A proline on a target helix is the landmark of this site, with side chains from several parts of the binder gathered around its ring. The target is a bacterial N-acetyltransferase, and the binder is a helical minibinder of 63 residues. All structures here are predicted, and each verdict on binding is computed from the modelled interface rather than measured.

Target sequence: MEWTHNDYTLTDDPDRIDFAELCSLLWGTYWAETRGREVIERSVRRSLSFALLRGGKLAGFARVVTDAATVGYLCDFVIGEAHRGAGIGQWMLTQILAHPDLRGCRIDLFTRDTQEFYKPFGFGPHKFTSMVRYPPRETRDESEA

Starting binder: SLEKELYSLADEFAKEVEEFAEMAAKSGKDNEAVMEVYVEAMRNAKKMGMSAKEFVAAGNKIQ

Structure prediction before any mutation:
């Protein structure tokens, strides 16, 4: 599916993504700066992924890890610096939250600094304690793994 | 209607969000779910005491 606003297009078709552009965008974030390309590609294809395009180039991205029935985890929400402003982030989030596959889903997220962006859309602290398990720290031989 | 409520909320925000309200109405015209999300977001922003400028600017920090 795709949606348009001015010269922006939002699509949920991962085949519309230039993965070199996506890697560059994600490597600029504090949470994905060291994420390998193979991991990025797998995560995109295993998620409901949204690409924001302008003139055929990637301008932003988000993905929802979801069963399309009960729950979604919104992550990797990023807008390229040149495209920030004029409500494009709010438009993008609106389309995501209104997506048919997410109807009836509880949507979870974590954010370091952007609570004011999400709060109007109904996001708030979890009712119960959030808990996390980190994967074991990877030990890598510098000569390669 | 949701469209009427959207434009009423836009009138309560400053003129700098007029384009934003028109975008929301255009985007939601064939999709009531989209319109509903926008209206709820603007209503909640108002209840939280956010100015229209603060609401739009909050999207500038998405990463």
């Amino acid at each position: 599916m795709e949606w348009t606003h001015n010269d922006y297009t939002l699509t949920d078709d991962p085949d519309r993504i230039d993965f070199a552009e996506l890697c560059s965008l994600l490597w600029g974030t504090y949470w994905a700066e060291t994420r390998g390309r193979e991991v990025i590609e797998r995560s995109v294809r295993r998620s409901l992924s949204f690409a924001l395009l302008r003139g055929g180039k990637l301008a932003g991205f988000a993905r929802v890890v979801t069963d399309a029935a009960t729950v979604g985890y919104l992550c990797d929400f990023v807008i390229g610096e040149a495209h920030r402003g004029a409500g494009i982030g709010q438009w993008m989030l609106t389309q995501i939250l209104a997506h048919p596959d997410l109807r009836g889903c509880r949507i979870d997220l974590f954010t370091r600094d952007t609570q004011e962006f999400y709060k109007p859309f109904g996001f708030g602290p979890h009712k119960f304690t959030s808990m996390v398990r980190y994967p074991p720290r990877e030990t890598r031989d510098e000569s390669e793994a | 209607s949701l469209e009427k409520e959207l434009y009423s909320l836009a009138d309560e925000f400053a003129k700098e969000v007029e384009e934003f309200a028109e975008m929301a109405a255009k985007s939601g015209k064939d999709n009531e779910a989209v319109m509903e999300v926008y209206v709820e977001a603007m209503r909640n922003a108002k209840k939280m005491g956010m100015s229209a400028k603060e609401f739009v600017a909050a999207g500038n920090k998405i990463q």

The proline is target P120, contacted by binder A41, N44, A45, M48, M50 and F55. Binder helix 3 also lays V34, V37 and Y38 along the target helix that runs through W91, T94 and A98. From helix 2, M23 rests against target H5 and W91. Helix 4 hydrogen-bonds to target Q90 and G85, and I62 in the binder's tail reaches a hydrophobic patch around target F77 and F117. Each variant is compared with the parent, the best design so far, which is initially this starting sequence.

The first variant is F55T, and the predicted effect is negative. In the parent, this helix 4 phenylalanine lies against target Q90 and P120 while its backbone hydrogen-bonds to Q90. The threonine variant cannot be placed reliably on the target. A short, polar side chain probably cannot replace the ring's broad nonpolar surface.

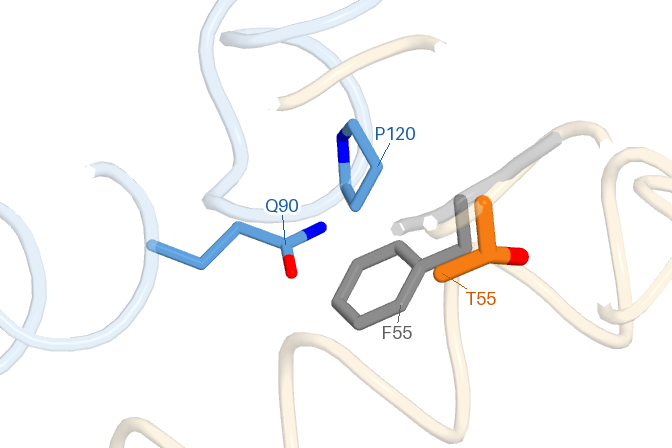
F55T beside target Q90 and P120, with the old side chain in gray, the new one in orange and target residues in blue. In every panel, a dashed line is a polar contact in that particular model; only those that persist from model to model count as bonds in the text.

A33S is neutral in its predicted effect, so the parent stays. Alanine and serine alike only graze target A98 from helix 3, which suggests that a small added hydroxyl matters little here. Elsewhere, binder F20 trades target G87 for W91, and Y38 picks up target Q90.

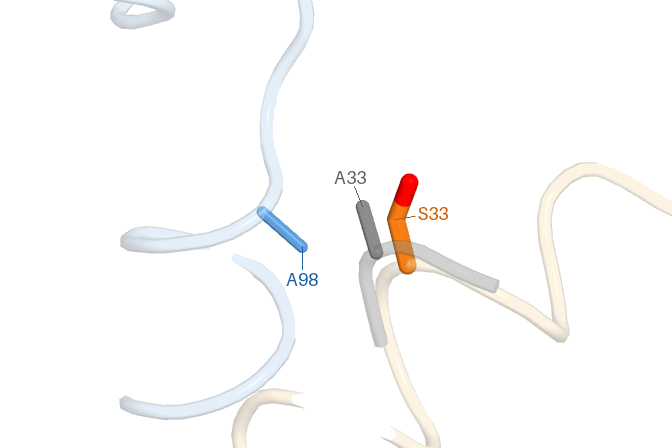
A33S next to target A98.

For V37I+I62L, the predicted effect is also neutral, and the pair is not kept. The larger isoleucine at binder position 37 retains target T94, L97 and F121 and adds A98. In the tail, leucine keeps target F77, I79 and F117, gives up V78 and T114, and pairs its backbone with that of I79. Binder F20, M23 and V34 shed some contact, so gains and losses may cancel.

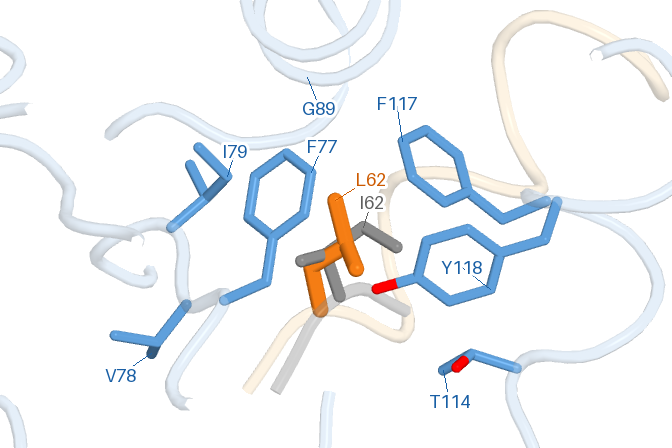
I62L among target F77, V78, I79, T114 and F117.

A41S+A45V makes no real predicted difference and is set aside. On helix 3, serine keeps the alanine's contact with target F121 but loses P120, while valine still meets P120 a turn later. The backbone hydrogen bond from binder V56 to target Q90 disappears. Taken together, these modest increases in size appear tolerable.

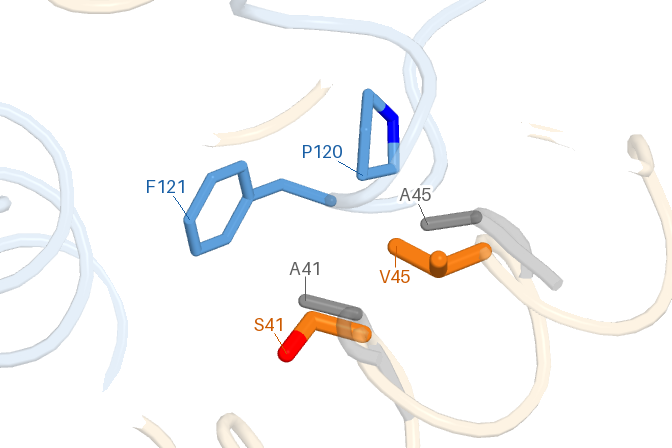
A41S+A45V against target P120 and F121.

With E19N, the predicted effect is neutral and the parent is unchanged. The helix 2 glutamate only brushes target N6, and asparagine finds no lasting partner. Binder F20 loses target G87. The charge at position 19 seems to contribute little in this parent.

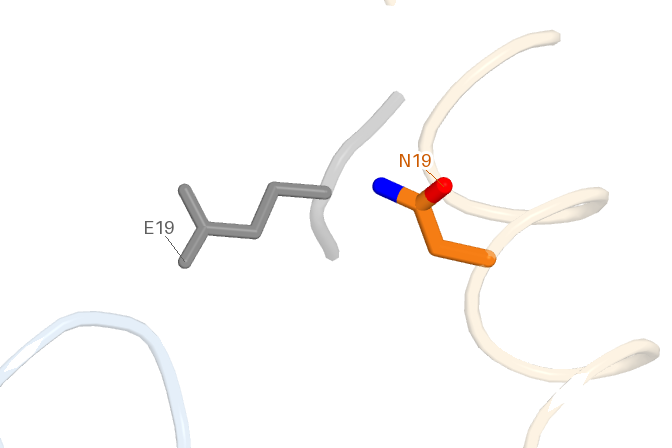
E19N, with the old binder laid onto the new pose and no target residue close enough to draw.

A41E+K61I has a strongly negative predicted effect. In the parent, binder A41 sits against target P120 and F121, whereas K61 hardly reaches target T114. The variant has no dependable bound arrangement to inspect. A carboxylate forced against nonpolar rings is a plausible cause, but this pair alone cannot separate the substitutions.

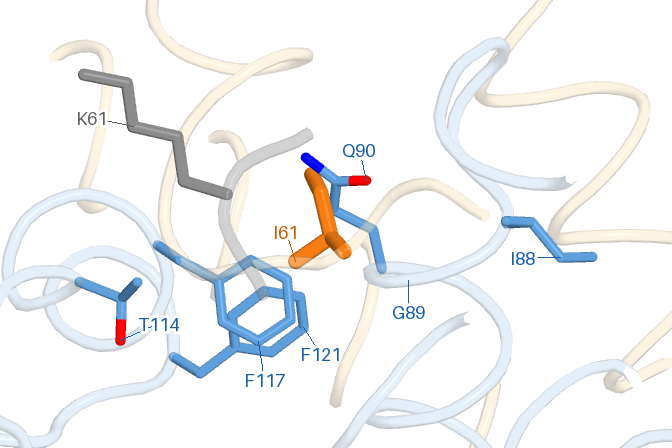
K61I, with the variant laid onto the parent's pose, near target Q90, T114, F117 and F121.

The predicted effect of M50V+V56G is negative. The parent's loop residue M50 touches target P120, and V56 touches target A86 while its backbone bonds to Q90. The variant's position on the target is uncertain. Valine has less reach than methionine, and glycine may loosen helix 4, so either change could be responsible.

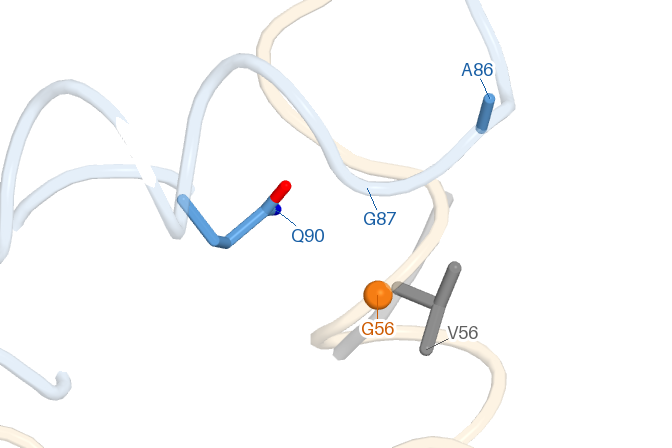
V56G near target A86, G87 and Q90.

A45K+V56K comes out neutral in the prediction and is not carried forward. Binder K45 only skims target P120, and K56 loses the valine's contact with target A86 but preserves the backbone bond to Q90. Binder F20 and A41 lose target G87 and P120, respectively. The flexible lysines can presumably turn their charges toward solvent.

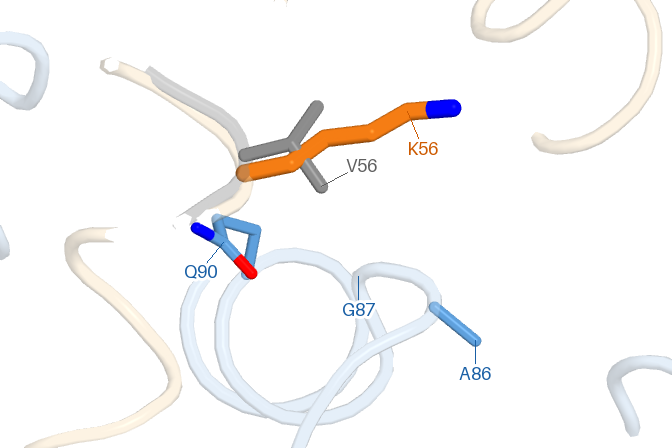
V56K beside target A86, G87 and Q90.

For K26E+S27A, the predicted effect is positive, and this variant becomes the parent. On helix 2, K26 has no steady partner, but glutamate hydrogen-bonds to target H5, whose imidazole suits a carboxylate. Alanine gives up the serine's hydrogen bond to target W91 and only lightly touches W91 and Q95. Binder E19, M23 and V34 gain contact with target A86, G87 and T94, respectively. The new bond and alanine's preference for helices may both help, though neither substitution is tested alone.

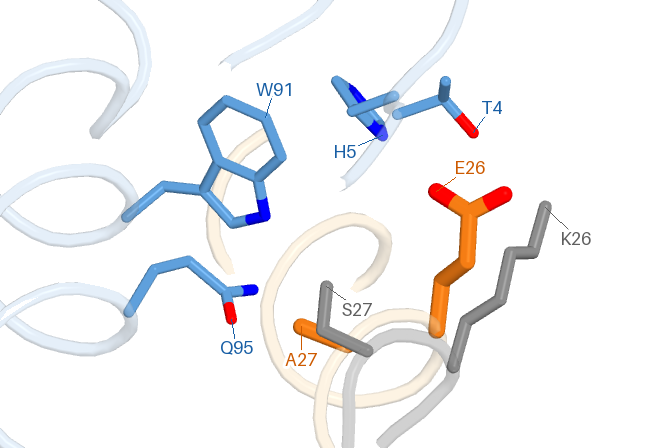
K26E+S27A with target T4, H5, W91 and Q95.

On this new parent, V34K gives a strongly negative predicted effect. The helix 3 valine rests on target T94, and with lysine no convincing complex emerges. The likely difficulty is fitting a long, charged side chain where the binder and target helices meet through a compact nonpolar one.

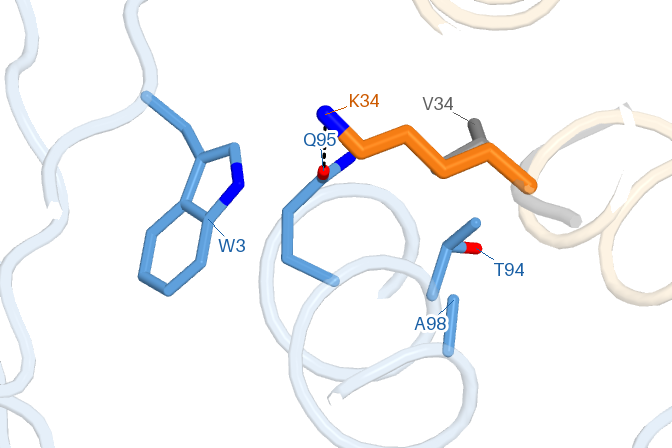
V34K near target W3, T94, Q95 and A98.

V56L+Q63M is negative in its predicted effect. Leucine keeps the backbone bond to target Q90 but loses A86, as does binder E19. The parent's terminal glutamine hydrogen-bonds to the backbone of target G28 and touches V78, whereas methionine merely leans on G28. Since K56 also loses A86 in a neutral variant, the missing glutamine bond is the more tempting explanation, although it is not isolated.

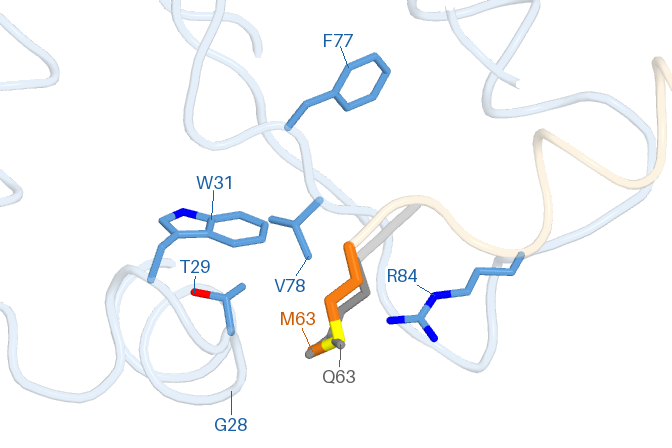
Q63M near target G28, T29, W31 and V78.

A41E on its own has a strongly negative predicted effect. Once again the binder cannot be placed with confidence, so K61I is not needed to produce a loss of this size. Alanine's methyl group fits against target P120 and F121. Glutamate probably brings both too much bulk and a charge that those side chains cannot satisfy.

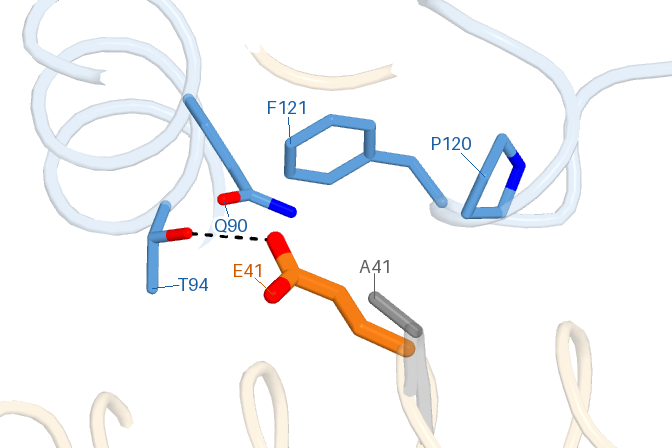
A41E facing target Q90, T94, P120 and F121.

The predicted effect of E32K is positive, and it joins K26E+S27A in the parent. Neither side chain at this helix 3 position makes steady contact with the target, and the only interface change is a lost backbone hydrogen bond between binder I62 and target R84. The contacts do not explain the gain. The charge reversal might act within the binder or through longer-range electrostatics.

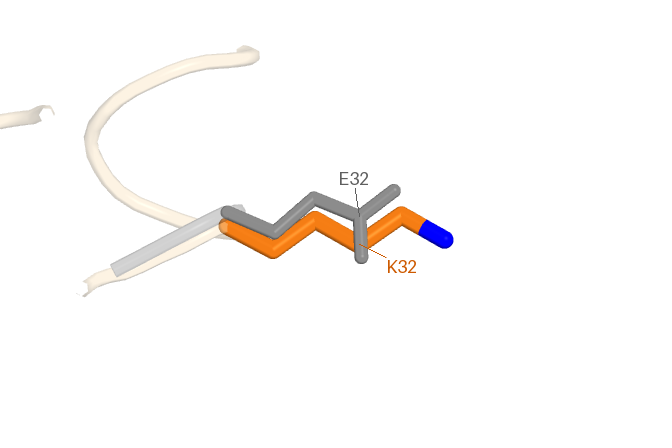
E32K, with no target residue close enough to draw.

With A41W+V56T, the predicted effect is strongly negative. Tryptophan still meets target P120 and F121 and extends to Q90, but threonine loses both target A86 and the backbone bond to Q90. Binder F20 and V34 gain contacts, while E19, M23 and A45 lose target A86, G87 and P120, respectively. The large indole may wedge the surfaces out of register, though V56T could share the blame.

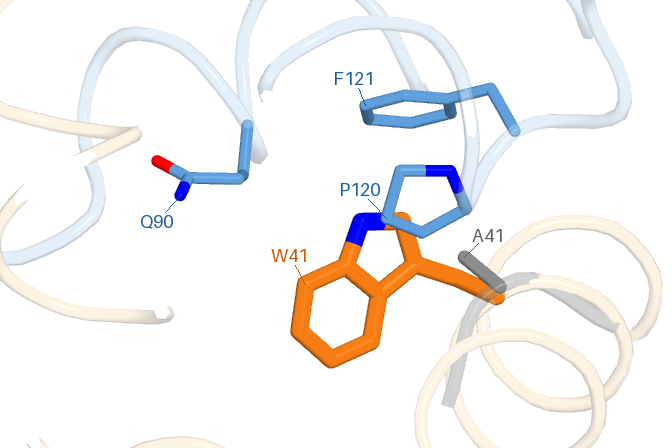
A41W against target Q90, P120 and F121.

L6F produces a strongly positive predicted effect and is carried into the parent. Position 6 lies on binder helix 1, where neither leucine nor phenylalanine has a lasting target contact, so the interface offers no direct explanation. One possibility is that the larger ring fills the binder's own core better and steadies the helices that face the target.

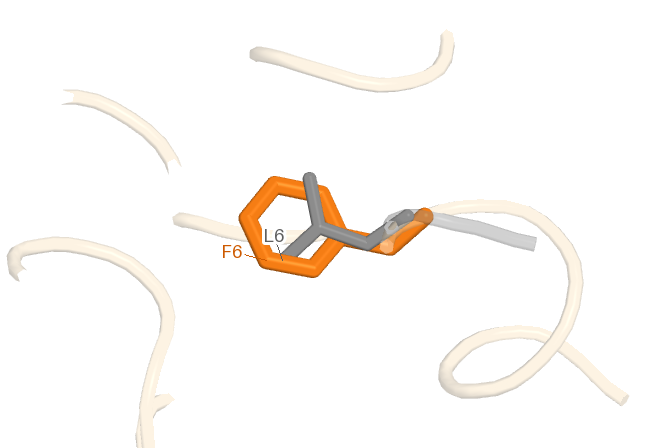
L6F, with no target residue within drawing range.

For E19D+F55V, the predicted effect is strongly negative. Aspartate keeps the glutamate's contact with target A86. Valine keeps target Q90, including the backbone bond, but does not reach P120 and F121 as the parent's phenylalanine does. Neighbouring binder V56 also loses its hold on target A86 and Q90. Together with F55T, this points toward a need for the large ring, although E19D cannot be cleared.

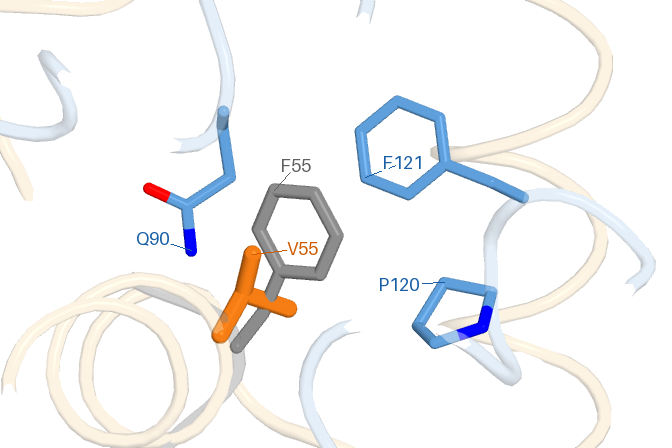
F55V beside target Q90, P120 and F121.

M23F+A41L also has a strongly negative predicted effect. The parent's M23 spans target H5, G87, I88 and W91, and the stiffer phenylalanine retains all but G87. Leucine still touches target P120 and F121. Binder E26 and Y38 gain some packing, but A33 and V37 lose target A98, and F55 loses target F121. That pattern would fit leucine lifting helix 3, though the share due to M23F is unknown.

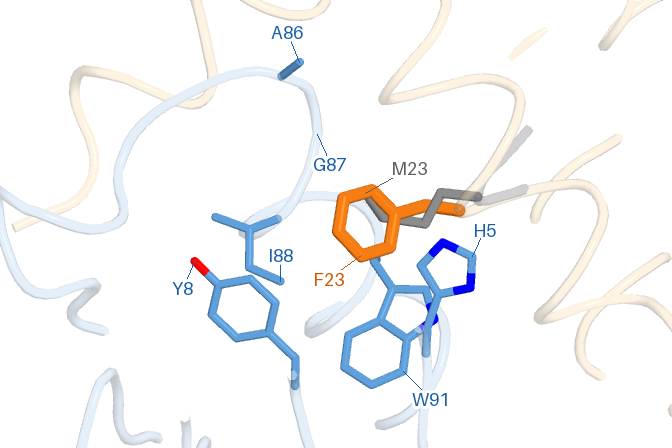
M23F among target H5, G87, I88 and W91.

The predicted effect of F20L is strongly negative. This helix 2 phenylalanine only grazes target A86, G87 and Q90 in the parent, and leucine has no steady contact. Such faint interactions hardly account for so large a loss. The ring may instead support the binder's fold just behind the interface.

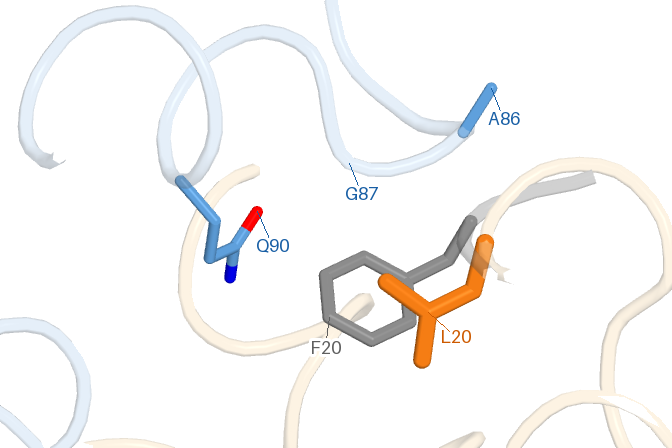
F20L near target A86, G87 and Q90.

A41V is strongly negative in its predicted effect. Valine keeps target P120 and F121, yet binder M23 loses target H5, G87 and I88, and new contacts from binder E26, M50 and I62 do not compensate. Even a small branched side chain here seems enough to shift the binder and disturb helix 2. Valine's weaker preference for helices may add to the cost.

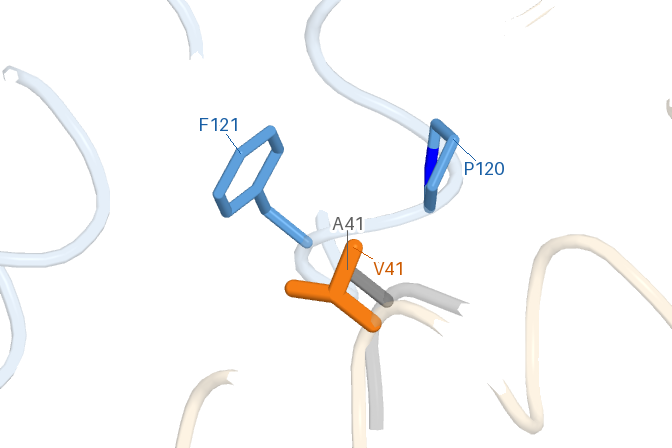
A41V against target P120 and F121.

The best design overall is L6F+K26E+S27A+E32K. Its predicted effect relative to the start is strongly positive, and its interface is modelled with confidence.

Final binder: SLEKEFYSLADEFAKEVEEFAEMAAEAGKDNKAVMEVYVEAMRNAKKMGMSAKEFVAAGNKIQ

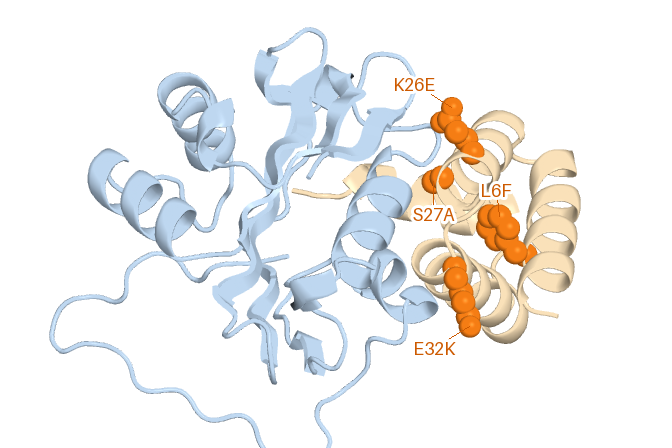
The whole final complex, with the target in pale blue, the binder in pale orange and the side chains of L6F+K26E+S27A+E32K as orange spheres.

Against this target, the predictions favor a close nonpolar fit around P120 and F121, with a very small residue at binder position 41 and a large ring at 55. Binder N44 adds a hydrogen bond to the P120 backbone, while A45 and M48 flank the proline. Along helix 3, V37 and Y38 cover the target surface around T94. On helix 2, the favored design has a flexible methionine at 23 against target H5, I88 and W91, with E26 bonding to H5 and alanine at 27. At the other end, the backbone at 55 and 56 bonds to target Q90, and a branched hydrophobic residue at 62 meets target F77 and F117. The amides of binder N60 and Q63 reach the backbone of target G85 and G28. Positions with little or no target contact matter too, with phenylalanine favored at binder 6 and 20 and lysine at 32.

The predictions argue against charge or added bulk at binder position 41, where the only replacement tolerated is serine, tried alongside A45V. They also disfavor lysine at 34 and smaller side chains at 20 or 55. Keeping a residue's own contacts is not enough, because a larger side chain can hold the same partners while the rest of the modelled interface slips.